# Editing an antibody Fv against PqqD

The target is coenzyme PQQ synthesis protein D (PqqD) from Microbacterium: MGHSETQQWRIADAVAWTSNSDGIVALDLESETAHPTALLGTAAFIWDELDANGPIDTEHLLRNIAMAFEVGVDEIRADVIDLLATLRDGGLATTQVSTTVG

The starting Fv, numbered sequentially along each chain (H: heavy, L: light; unprefixed residues are the target's): VH: QVQLVQSGAEVKKPGSSVKVSCKASGGTSNDRRVSWVRQAPGQGLEWMGWINEKSGGTNYAQKFQGRVIITADESSNTAYMELNSLKSEDTAVYYCAKGEGSGDPNVIDMGIGGFDIWGQGTMVTVSS VL: DIVLTQTPLSLPVSLGDQASISCRSSQSLEYYRGIHPFHWYLQKPGQSPKLLIYKVSNRDSGVPDRFSGSGSGTDFTLKISRVEAEDLGVYFCSQSLPFKPITFGAGTKLELK

The predicted pose of the binder on its target:
């Protein structure tokens, strides 16, 4: 019996957000110094994916985004990973480890 | 507000290469992409490609694929565009440009806005 | 690549005239949430292009309200309600759909009659 571990992304537990025609406005409710963050354009799309499908593997998220924009995963990987890291650094998204038991 | 300052004009021979620099100063951009756009004399604007300055990811216009290399040095806030195998039709002003938007660090925009920050342009002349 | 076709290519005016410039896209520019990443630039002689209107109808900072943009799908229009001397130059439309090559229209030269 072995396991494999994968990194999954999700919206952080203490985040509040609202949606408008321009995108998403999100706030980490546990941060004493946080300001609301506006997510515009493709960043709003990626947020909606995290909301709808998180916790989600990085590769699965990339495939969903690539399909939605009709492009290859390799064309978007660097930008999406940069966005995810930015959201994590800002306390808006977090990662967890998923363990698969065979 | 972010300002983009480009390297000076260059005169090149056909078959050679040119490397133009674009230094950002005056803050950080919420859009981490730097695009390169060129304009031949009396002609319109032609997008060449962009780089995500943090991740190093690039996207090149098909016309320039294989001839253009866009790089960035995050430590110096400088992006570079290298164009190889120069031809006379590569004579143009080369601009770097960013979609800064508000410049507000609390705004994340993945590059669907317009280019509101432009470098001053670098004239590259290709002649024998 | 997405082709943008501007009409007219040259637009002679008198100061105080209303001016209208059209841009048509080879495919719909409608994107997630109904956003259209479609923009207008003005380039004056010897200068870098300057963003005028972004996302169809939003004026960039400092752009006078005599400039207005409209449109959706494949058809977009820039209007100038009363042309002033500082408005003369070449206008470019552009699209920036996510992860796709950015393209520009050929330009419309706004010039005095």
């Amino acid at each position: 019996m072995g396991h494999s571990e994968t990194q999954q992304w999700r919206i952080a537990d203490a985040v509040a957000w609202t949606s408008n025609s321009d995108g998403i406005v999100a706030l980490d409710l546990e941060s004493e110094t946080a300001h609301p963050t506006a997510l515009l354009g493709t960043a709003a799309f990626i947020w909606d994916e995290l909301d709808a499908n998180g916790p989600i593997d990085t590769e699965h998220l990339l495939r969903n985004i690539a399909m939605a924009f009709e492009v290859g995963v390799d064309e978007i990987r660097a930008d999406v990973i940069d966005l995810l890291a930015t959201l994590r650094d800002g306390g808006l998204a977090t990662t967890q480890v998923s363990t698969t038991v065979g | 507000q972010v300002q983009l300052v480009q390297s000076g004009a260059e005169v090149k021979k056909p078959g050679s290469s040119v490397k133009v620099s674009c230094k950002a100063s005056g803050g950080t951009s919420n859009d981490r992409r730097v695009s390169w756009v060129r304009q031949a004399p009396g002609q319109g604007l032609e997008w060449m490609g962009w780089i995500n300055e943090k991740s190093g990811g690039t996207n090149y216009a098909q016309k320039f694929q294989g001839r253009v290399i866009i790089t960035a040095d995050e430590s110096s806030n400088t992006a570079y565009m290298e164009l190889n195998s120069l031809k006379s039709e590569d004579t143009a002003v080369y601009y770097c440009a960013k979609g800064e938007g508000s410049g507000d660090p609390n705004v994340i925009d993945m590059g669907i806005g317009g280019f509101d920050i432009w470098g001053q342009g670098t004239m590259v002349t290709v002649s024998s | 690549d997405i082709v943008l076709t501007q009409t007219p290519l040259s637009l002679p005016v008198s100061l105080g005239d209303q001016a209208s410039i059209s841009c048509r896209s080879s495919q719909s520019l409608e994107y997630y949430r109904g956003i259209h990443p479609f923009h207008w630039y003005l380039q004056k002689p010897g200068q870098s292009p300057k963003l005028l209107i972004y996302k169809v109808s939003n004026r960039d900072s400092g752009v006078p309200d005599r400039f207005s943009g409209s449109g959706s799908g494949t058809d977009f229009t820039l209007k100038i309600s009363r042309v002033e001397a500082e408005d003369l130059g070449v206008y470019f439309c552009s699209q920036s759909l996510p992860f796709k090559p950015i393209t520009f229209g050929a330009g419309t030269k706004l010039e005095l009659k």

Every structure and binding outcome here was computed, not measured.

## Around the target's Phe69 and Asp82

The first variant put lysine in place of H:Ser55, which touched Ala78, and isoleucine in place of L:Phe99, which lay against Thr42, Phe69, Val71 and Ile76. The pair weakened predicted binding. The complex could not be modelled reliably, though a smaller side chain might underfill that largely hydrophobic patch.

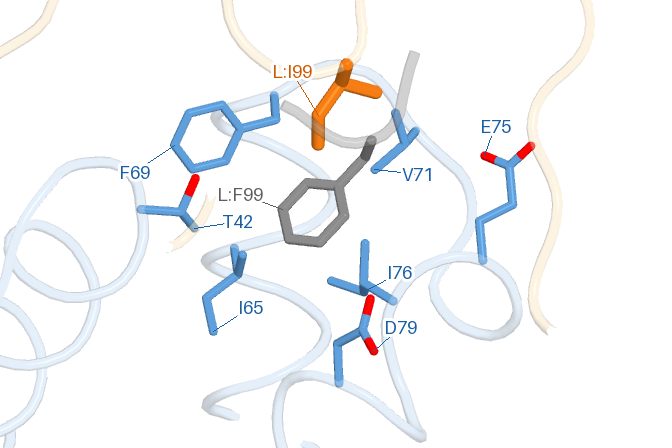
Isoleucine (orange) in place of L:Phe99 (gray), with the target's Thr42, Phe69, Val71 and Ile76 among the residues in blue. Each close-up shows one of several predicted models, with close polar atoms joined by dashes; the text follows the consensus of the predictions, so the two can differ.

Next came leucine in place of L:Phe99 and isoleucine in place of L:Tyr31, which touched Gly41 and Phe69 and hydrogen-bonded to the Thr42 backbone. These edits were predicted to weaken binding. Leucine kept the ring's partners, but L:Ile31 made no lasting contact, and hydrogen bonds to Asp48 and Asp82 disappeared elsewhere. Either edit could have been responsible.

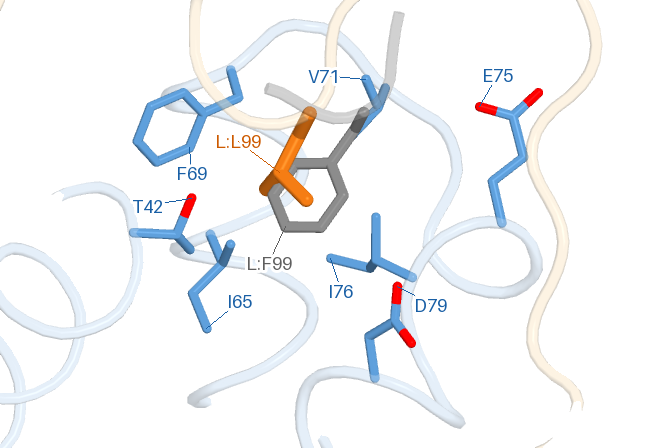
Leucine in place of L:Phe99, near the target's Thr42, Phe69, Val71 and Ile76.

Lysine in place of H:Asn52, which hydrogen-bonded to Asp79 and Asp82, came with asparagine in place of H:Ile112, which rested on Gly41. Per the model, recognition probably stayed intact. H:Asn112 hydrogen-bonded to Thr42 and H:Lys52 paired with Asp82, but H:Arg32 lost Asp82 and Thr86, so gains and losses may have cancelled.

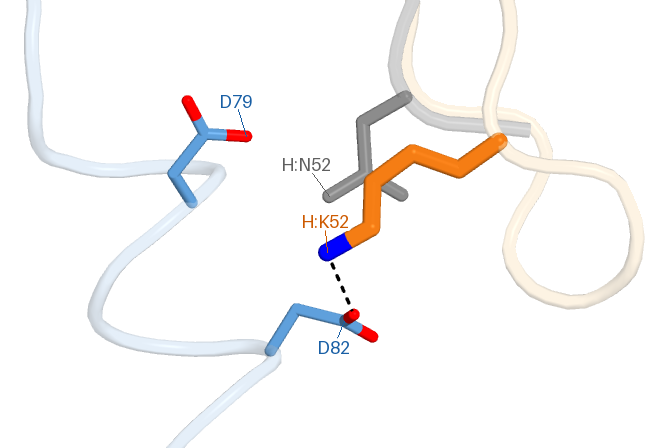
Lysine in place of H:Asn52, beside the target's Asp79 and Asp82.

Another variant had methionine in place of H:Asn106, which touched His35 and bonded backbone to backbone with Ala38. It added isoleucine in place of L:Lys55, which grazed Leu40, and glutamate in place of L:Phe99. Predicted affinity worsened sharply. No dependable structure emerged, but a carboxylate would plausibly suit a greasy patch near Glu75 and Asp79 poorly.

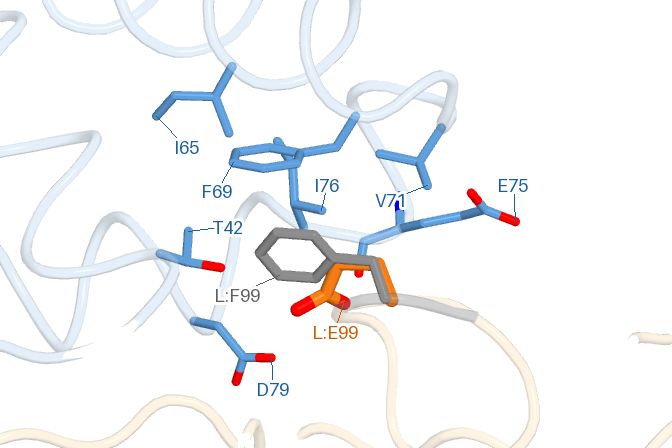
Glutamate in place of L:Phe99, near the target's Phe69, Glu75, Ile76 and Asp79.

Serine in place of H:Asn106 and valine in place of L:Phe99 accompanied histidine in place of L:Arg33, which contacted Ser19, Asn20 and Gly23 and formed a salt bridge with Asp48. In the predictions, this seemed to hurt. The binding geometry was again uncertain; the smaller valine and the shorter, mostly neutral histidine were both suspects.

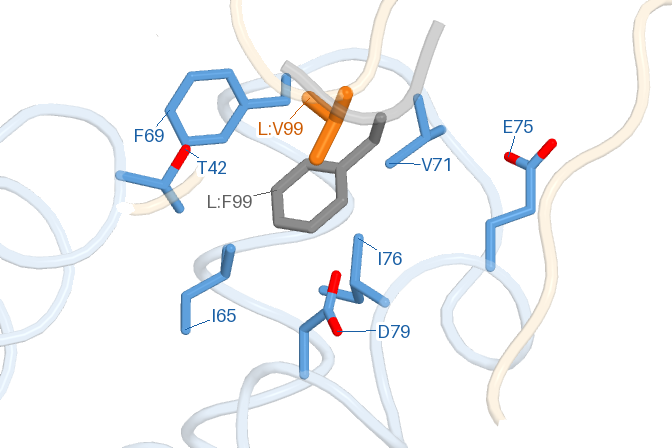
Valine in place of L:Phe99, near the target's Thr42, Phe69, Val71 and Ile76.

## The heavy-chain loops at Asp79 and Thr42

Lysine in place of H:Arg33, a salt-bridge partner of Asp79, was paired with isoleucine in place of H:Ser55, beside Ala78. What this did was boost predicted binding, and the variant became the current lead. Lysine kept the bridge and also leaned on Asp79, while isoleucine reached both Ala78 and Asp82. Closer packing on this helix may explain the gain, although H:Lys54 lost touch with Asp82.

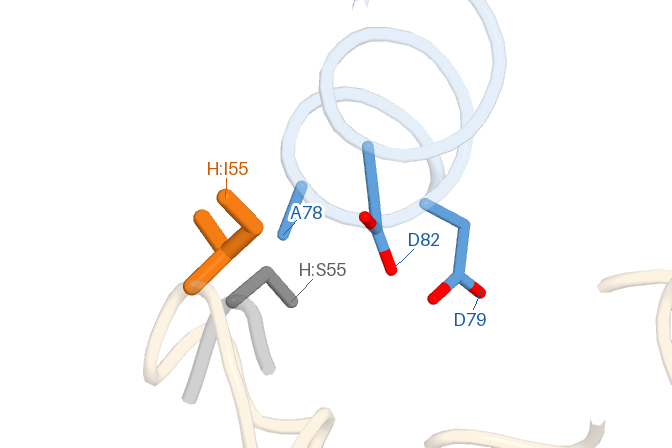
Isoleucine in place of H:Ser55, near the target's Ala78, Asp79 and Asp82.

Glutamine in place of H:Trp50, which lay on Asp79, came with glutamate in place of H:Asn106, the backbone partner of Ala38. They had little effect on predicted binding and were not kept. Glutamine only brushed Asp79, while glutamate touched His35 and preserved the backbone bond, which needs no particular side chain.

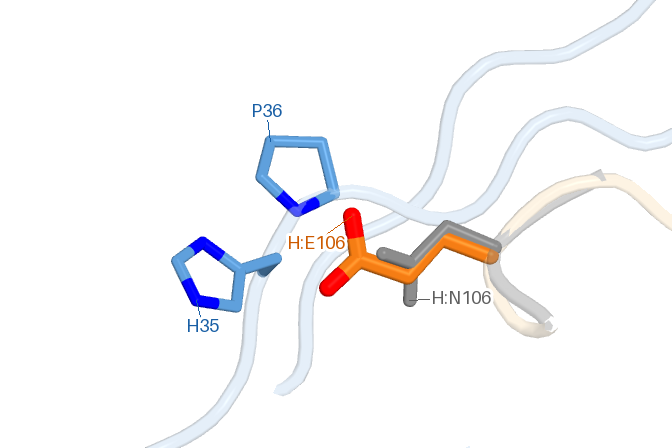
Glutamate in place of H:Asn106, beside the target's His35 and Pro36.

Glutamate in place of H:Ile112, which touched only Gly41, was tested alone. It was predicted to strengthen binding greatly and gave the new current lead. The glutamate sat against Thr42 and hydrogen-bonded to both its side chain and its backbone. Thr42 begins a helix, where free backbone amides favor a carboxylate, so it probably acted as a cap. The neutral asparagine tried earlier had not reached that backbone.

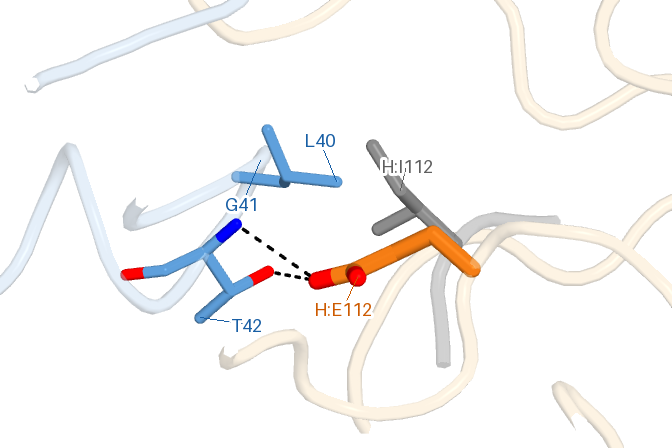
Glutamate in place of H:Ile112, near the target's Leu40, Gly41 and Thr42.

## The strand around the target's Ala38

One variant combined arginine in place of H:Lys33, then bridging to Asp79, histidine in place of H:Gly57, which grazed Ala78, and isoleucine in place of H:Asn106, still bonded to Ala38. Per the model, it probably impaired recognition. Histidine settled on Ala78 and isoleucine added Thr37, but arginine found no stable partner. H:Met110 also lost Ala43 and Ile46, suggesting a looser fit between the target's helices.

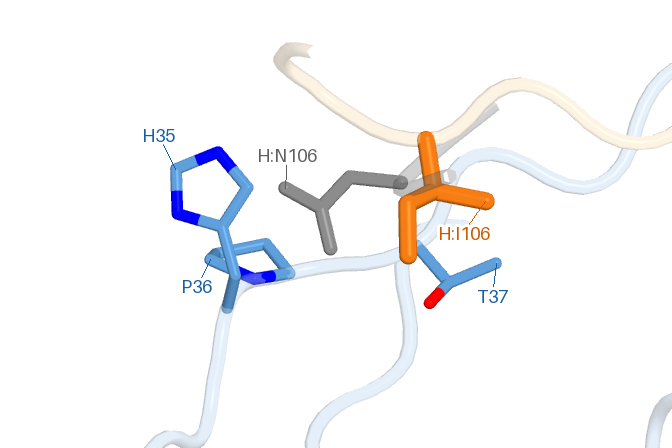
Isoleucine in place of H:Asn106, near the target's His35, Pro36 and Thr37.

Histidine in place of H:Gly57 and isoleucine in place of H:Asn106 returned with asparagine in place of L:Glu30, which had no regular target contact. Predicted affinity worsened. L:Asn30 stayed clear of the target, and H:Ile106 added a backbone bond to Pro36. However, histidine again sat on Ala78 and H:Met110 again lost Ala43 and Ile46, hinting that the added bulk shifted the fit.

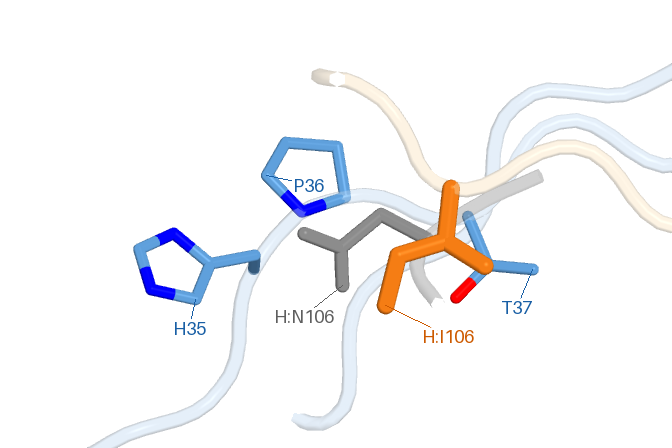
Isoleucine in place of H:Asn106, with the target's His35, Pro36 and Thr37.

Arginine in place of H:Lys33 and isoleucine in place of H:Asn106 were then combined with proline in place of L:Tyr31, which hydrogen-bonded to Thr42 and touched Phe69. The change seemed to help predicted binding, and all three edits entered the current lead. Arginine now bridged to Asp79 and Asp82, and H:Ile106 paired its backbone with Pro36 and Ala38. These gains may have outweighed the tyrosine's contacts, which proline did not replace, but no edit could be credited alone.

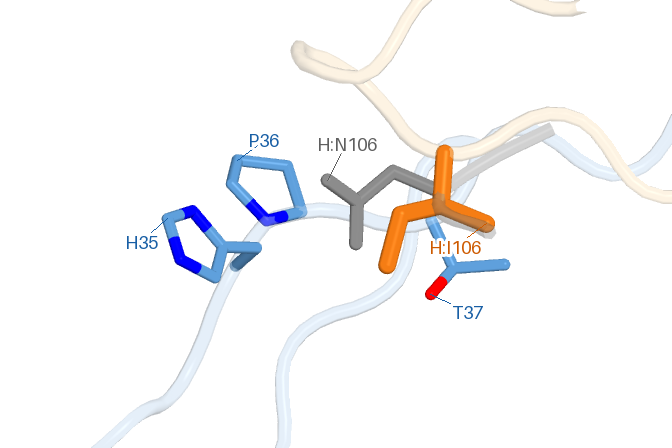
Isoleucine in place of H:Asn106, alongside the target's His35, Pro36 and Thr37.

## CDR-H2 and the CDR3 loops

Histidine in place of H:Gly57, by now grazing Asp82, came with tyrosine in place of L:Phe38, which had no persistent target contact. This left predicted binding essentially as it was, and the current lead stood. Tyrosine stayed off the target, while histidine touched Ile81 and hydrogen-bonded to Asp82. H:Met110 lost Ala43, perhaps offsetting that gain.

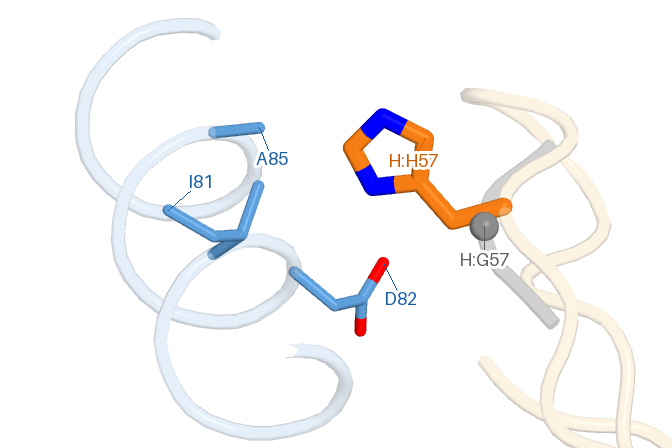
Histidine in place of H:Gly57, near the target's Ile81, Asp82 and Ala85.

Lysine in place of H:Pro105, which lay along Pro36, Thr37 and Ala38, joined alanine in place of L:Phe99, now nestled among Thr42, Ile65, Phe69, Ile76, Asp79 and Val80. The pair severely weakened predicted binding. Lysine retained only Ala38, and alanine met only Val71 and Glu75, probably leaving the pocket empty.

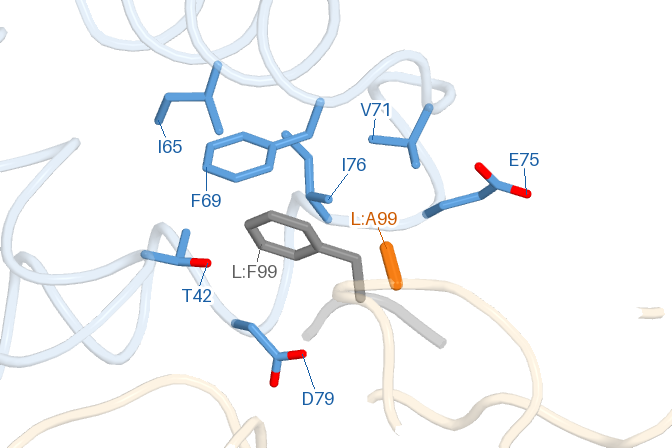
Alanine in place of L:Phe99, near the target's Thr42, Ile65, Phe69, Val71, Glu75 and Ile76.

Valine in place of H:Pro105 came with leucine in place of H:Met110, which contacted Thr42, Ala43, Ile46, Asp79 and Leu83. They were predicted to leave binding about unchanged and were not adopted. Valine kept only Ala38, and leucine lost Ala43 and Ile46. New contacts elsewhere, including a bond from H:Asp104 to the His35 backbone, may have compensated.

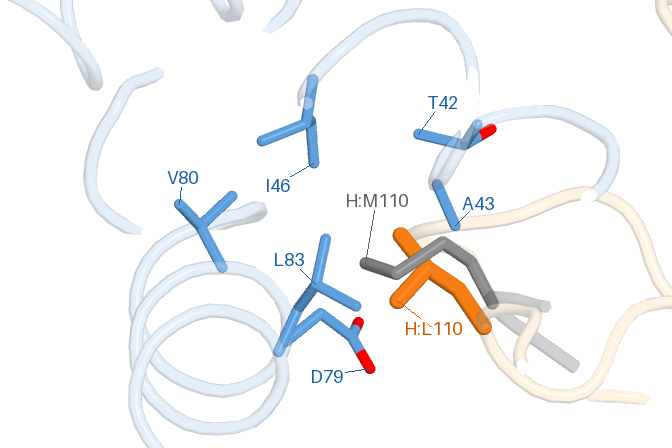
Leucine in place of H:Met110, near the target's Thr42, Ala43, Ile46, Asp79 and Leu83.

Leucine in place of H:Met110 was also tried with histidine in place of H:Gly57 and glutamate in place of H:Pro105, on the strand. Per the model, recognition probably suffered badly. Glutamate left the target, leucine held only Thr42 and Leu83, histidine touched Ala78, and H:Arg33 lost Asp82. The leucine and histidine had each appeared in a neutral variant, so suspicion fell on the glutamate or the combination.

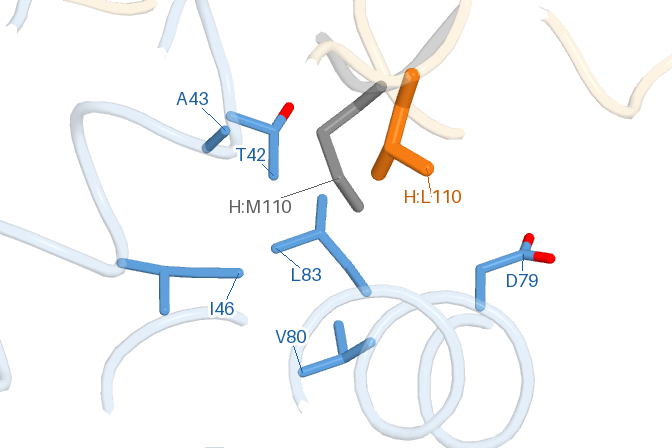
Leucine in place of H:Met110, with the target's Thr42, Ile46, Asp79 and Leu83.

Arginine in place of H:Gly57, at the edge of Asp82, was paired with tyrosine in place of L:Lys100, which formed a salt bridge with Glu75. Predicted affinity fell steeply. Tyrosine traded that bridge for contact with Val71. The new arginine paired with Asp82, but H:Arg32 and H:Arg33 both lost their bridges to it, suggesting competition for one carboxylate.

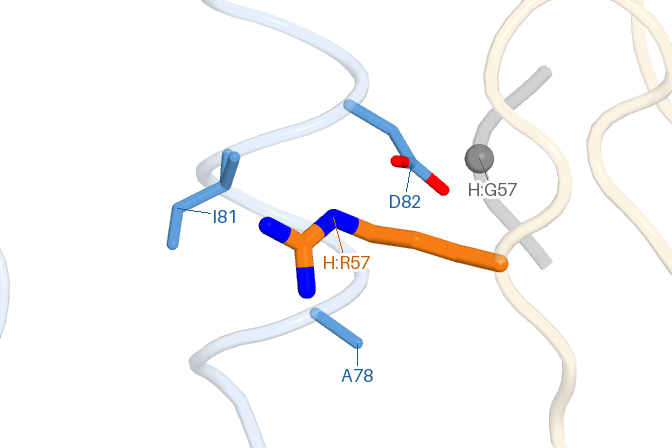
Arginine in place of H:Gly57, near the target's Ala78, Ile81 and Asp82.

## What PqqD wants from a binder

The best design carried H:Ile55, H:Ile106, H:Glu112 and L:Pro31, with H:Arg33 restored. It was predicted to bind far better than the start, through a confidently modelled interface.

Its sequence was: VH: QVQLVQSGAEVKKPGSSVKVSCKASGGTSNDRRVSWVRQAPGQGLEWMGWINEKIGGTNYAQKFQGRVIITADESSNTAYMELNSLKSEDTAVYYCAKGEGSGDPIVIDMGEGGFDIWGQGTMVTVSS VL: DIVLTQTPLSLPVSLGDQASISCRSSQSLEPYRGIHPFHWYLQKPGQSPKLLIYKVSNRDSGVPDRFSGSGSGTDFTLKISRVEAEDLGVYFCSQSLPFKPITFGAGTKLELK

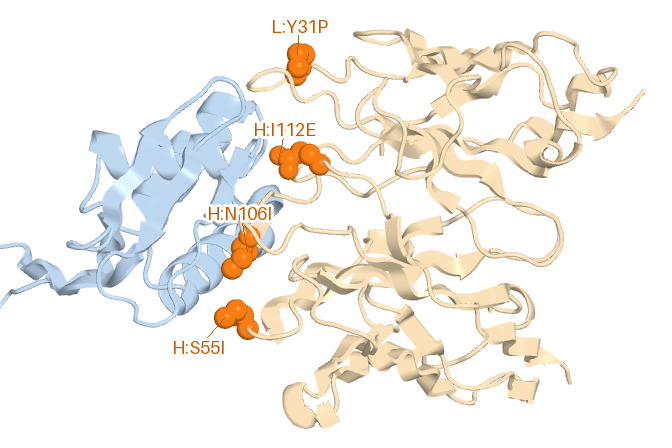
The final complex, with the target pale blue, the binder pale orange and side chains that differ from the start as orange spheres.

The predictions favored glutamate at H:112, bonded to Thr42, the only edit whose benefit was isolated. They also favored a large hydrophobic ring at L:99: every replacement fared worse, though always alongside other edits. CDR-H3 paired with the backbone from Pro36 to Leu40 through H:Ile106 and H:Ile108, while H:110 offered a hydrophobic side chain to Thr42 and Leu83, with methionine reaching further than leucine.

The acidic surface was best met by keeping H:Arg32 and a basic H:33 at Asp82 and Asp79, L:Arg33 at Asp48 and L:Lys100 at Glu75. The combinations to avoid, by these predictions, were those that shrank or charged L:99, put a charge at H:105 or crowded Asp82 with another arginine. Enlarging H:Gly57 never brought a predicted gain, even when it added contacts.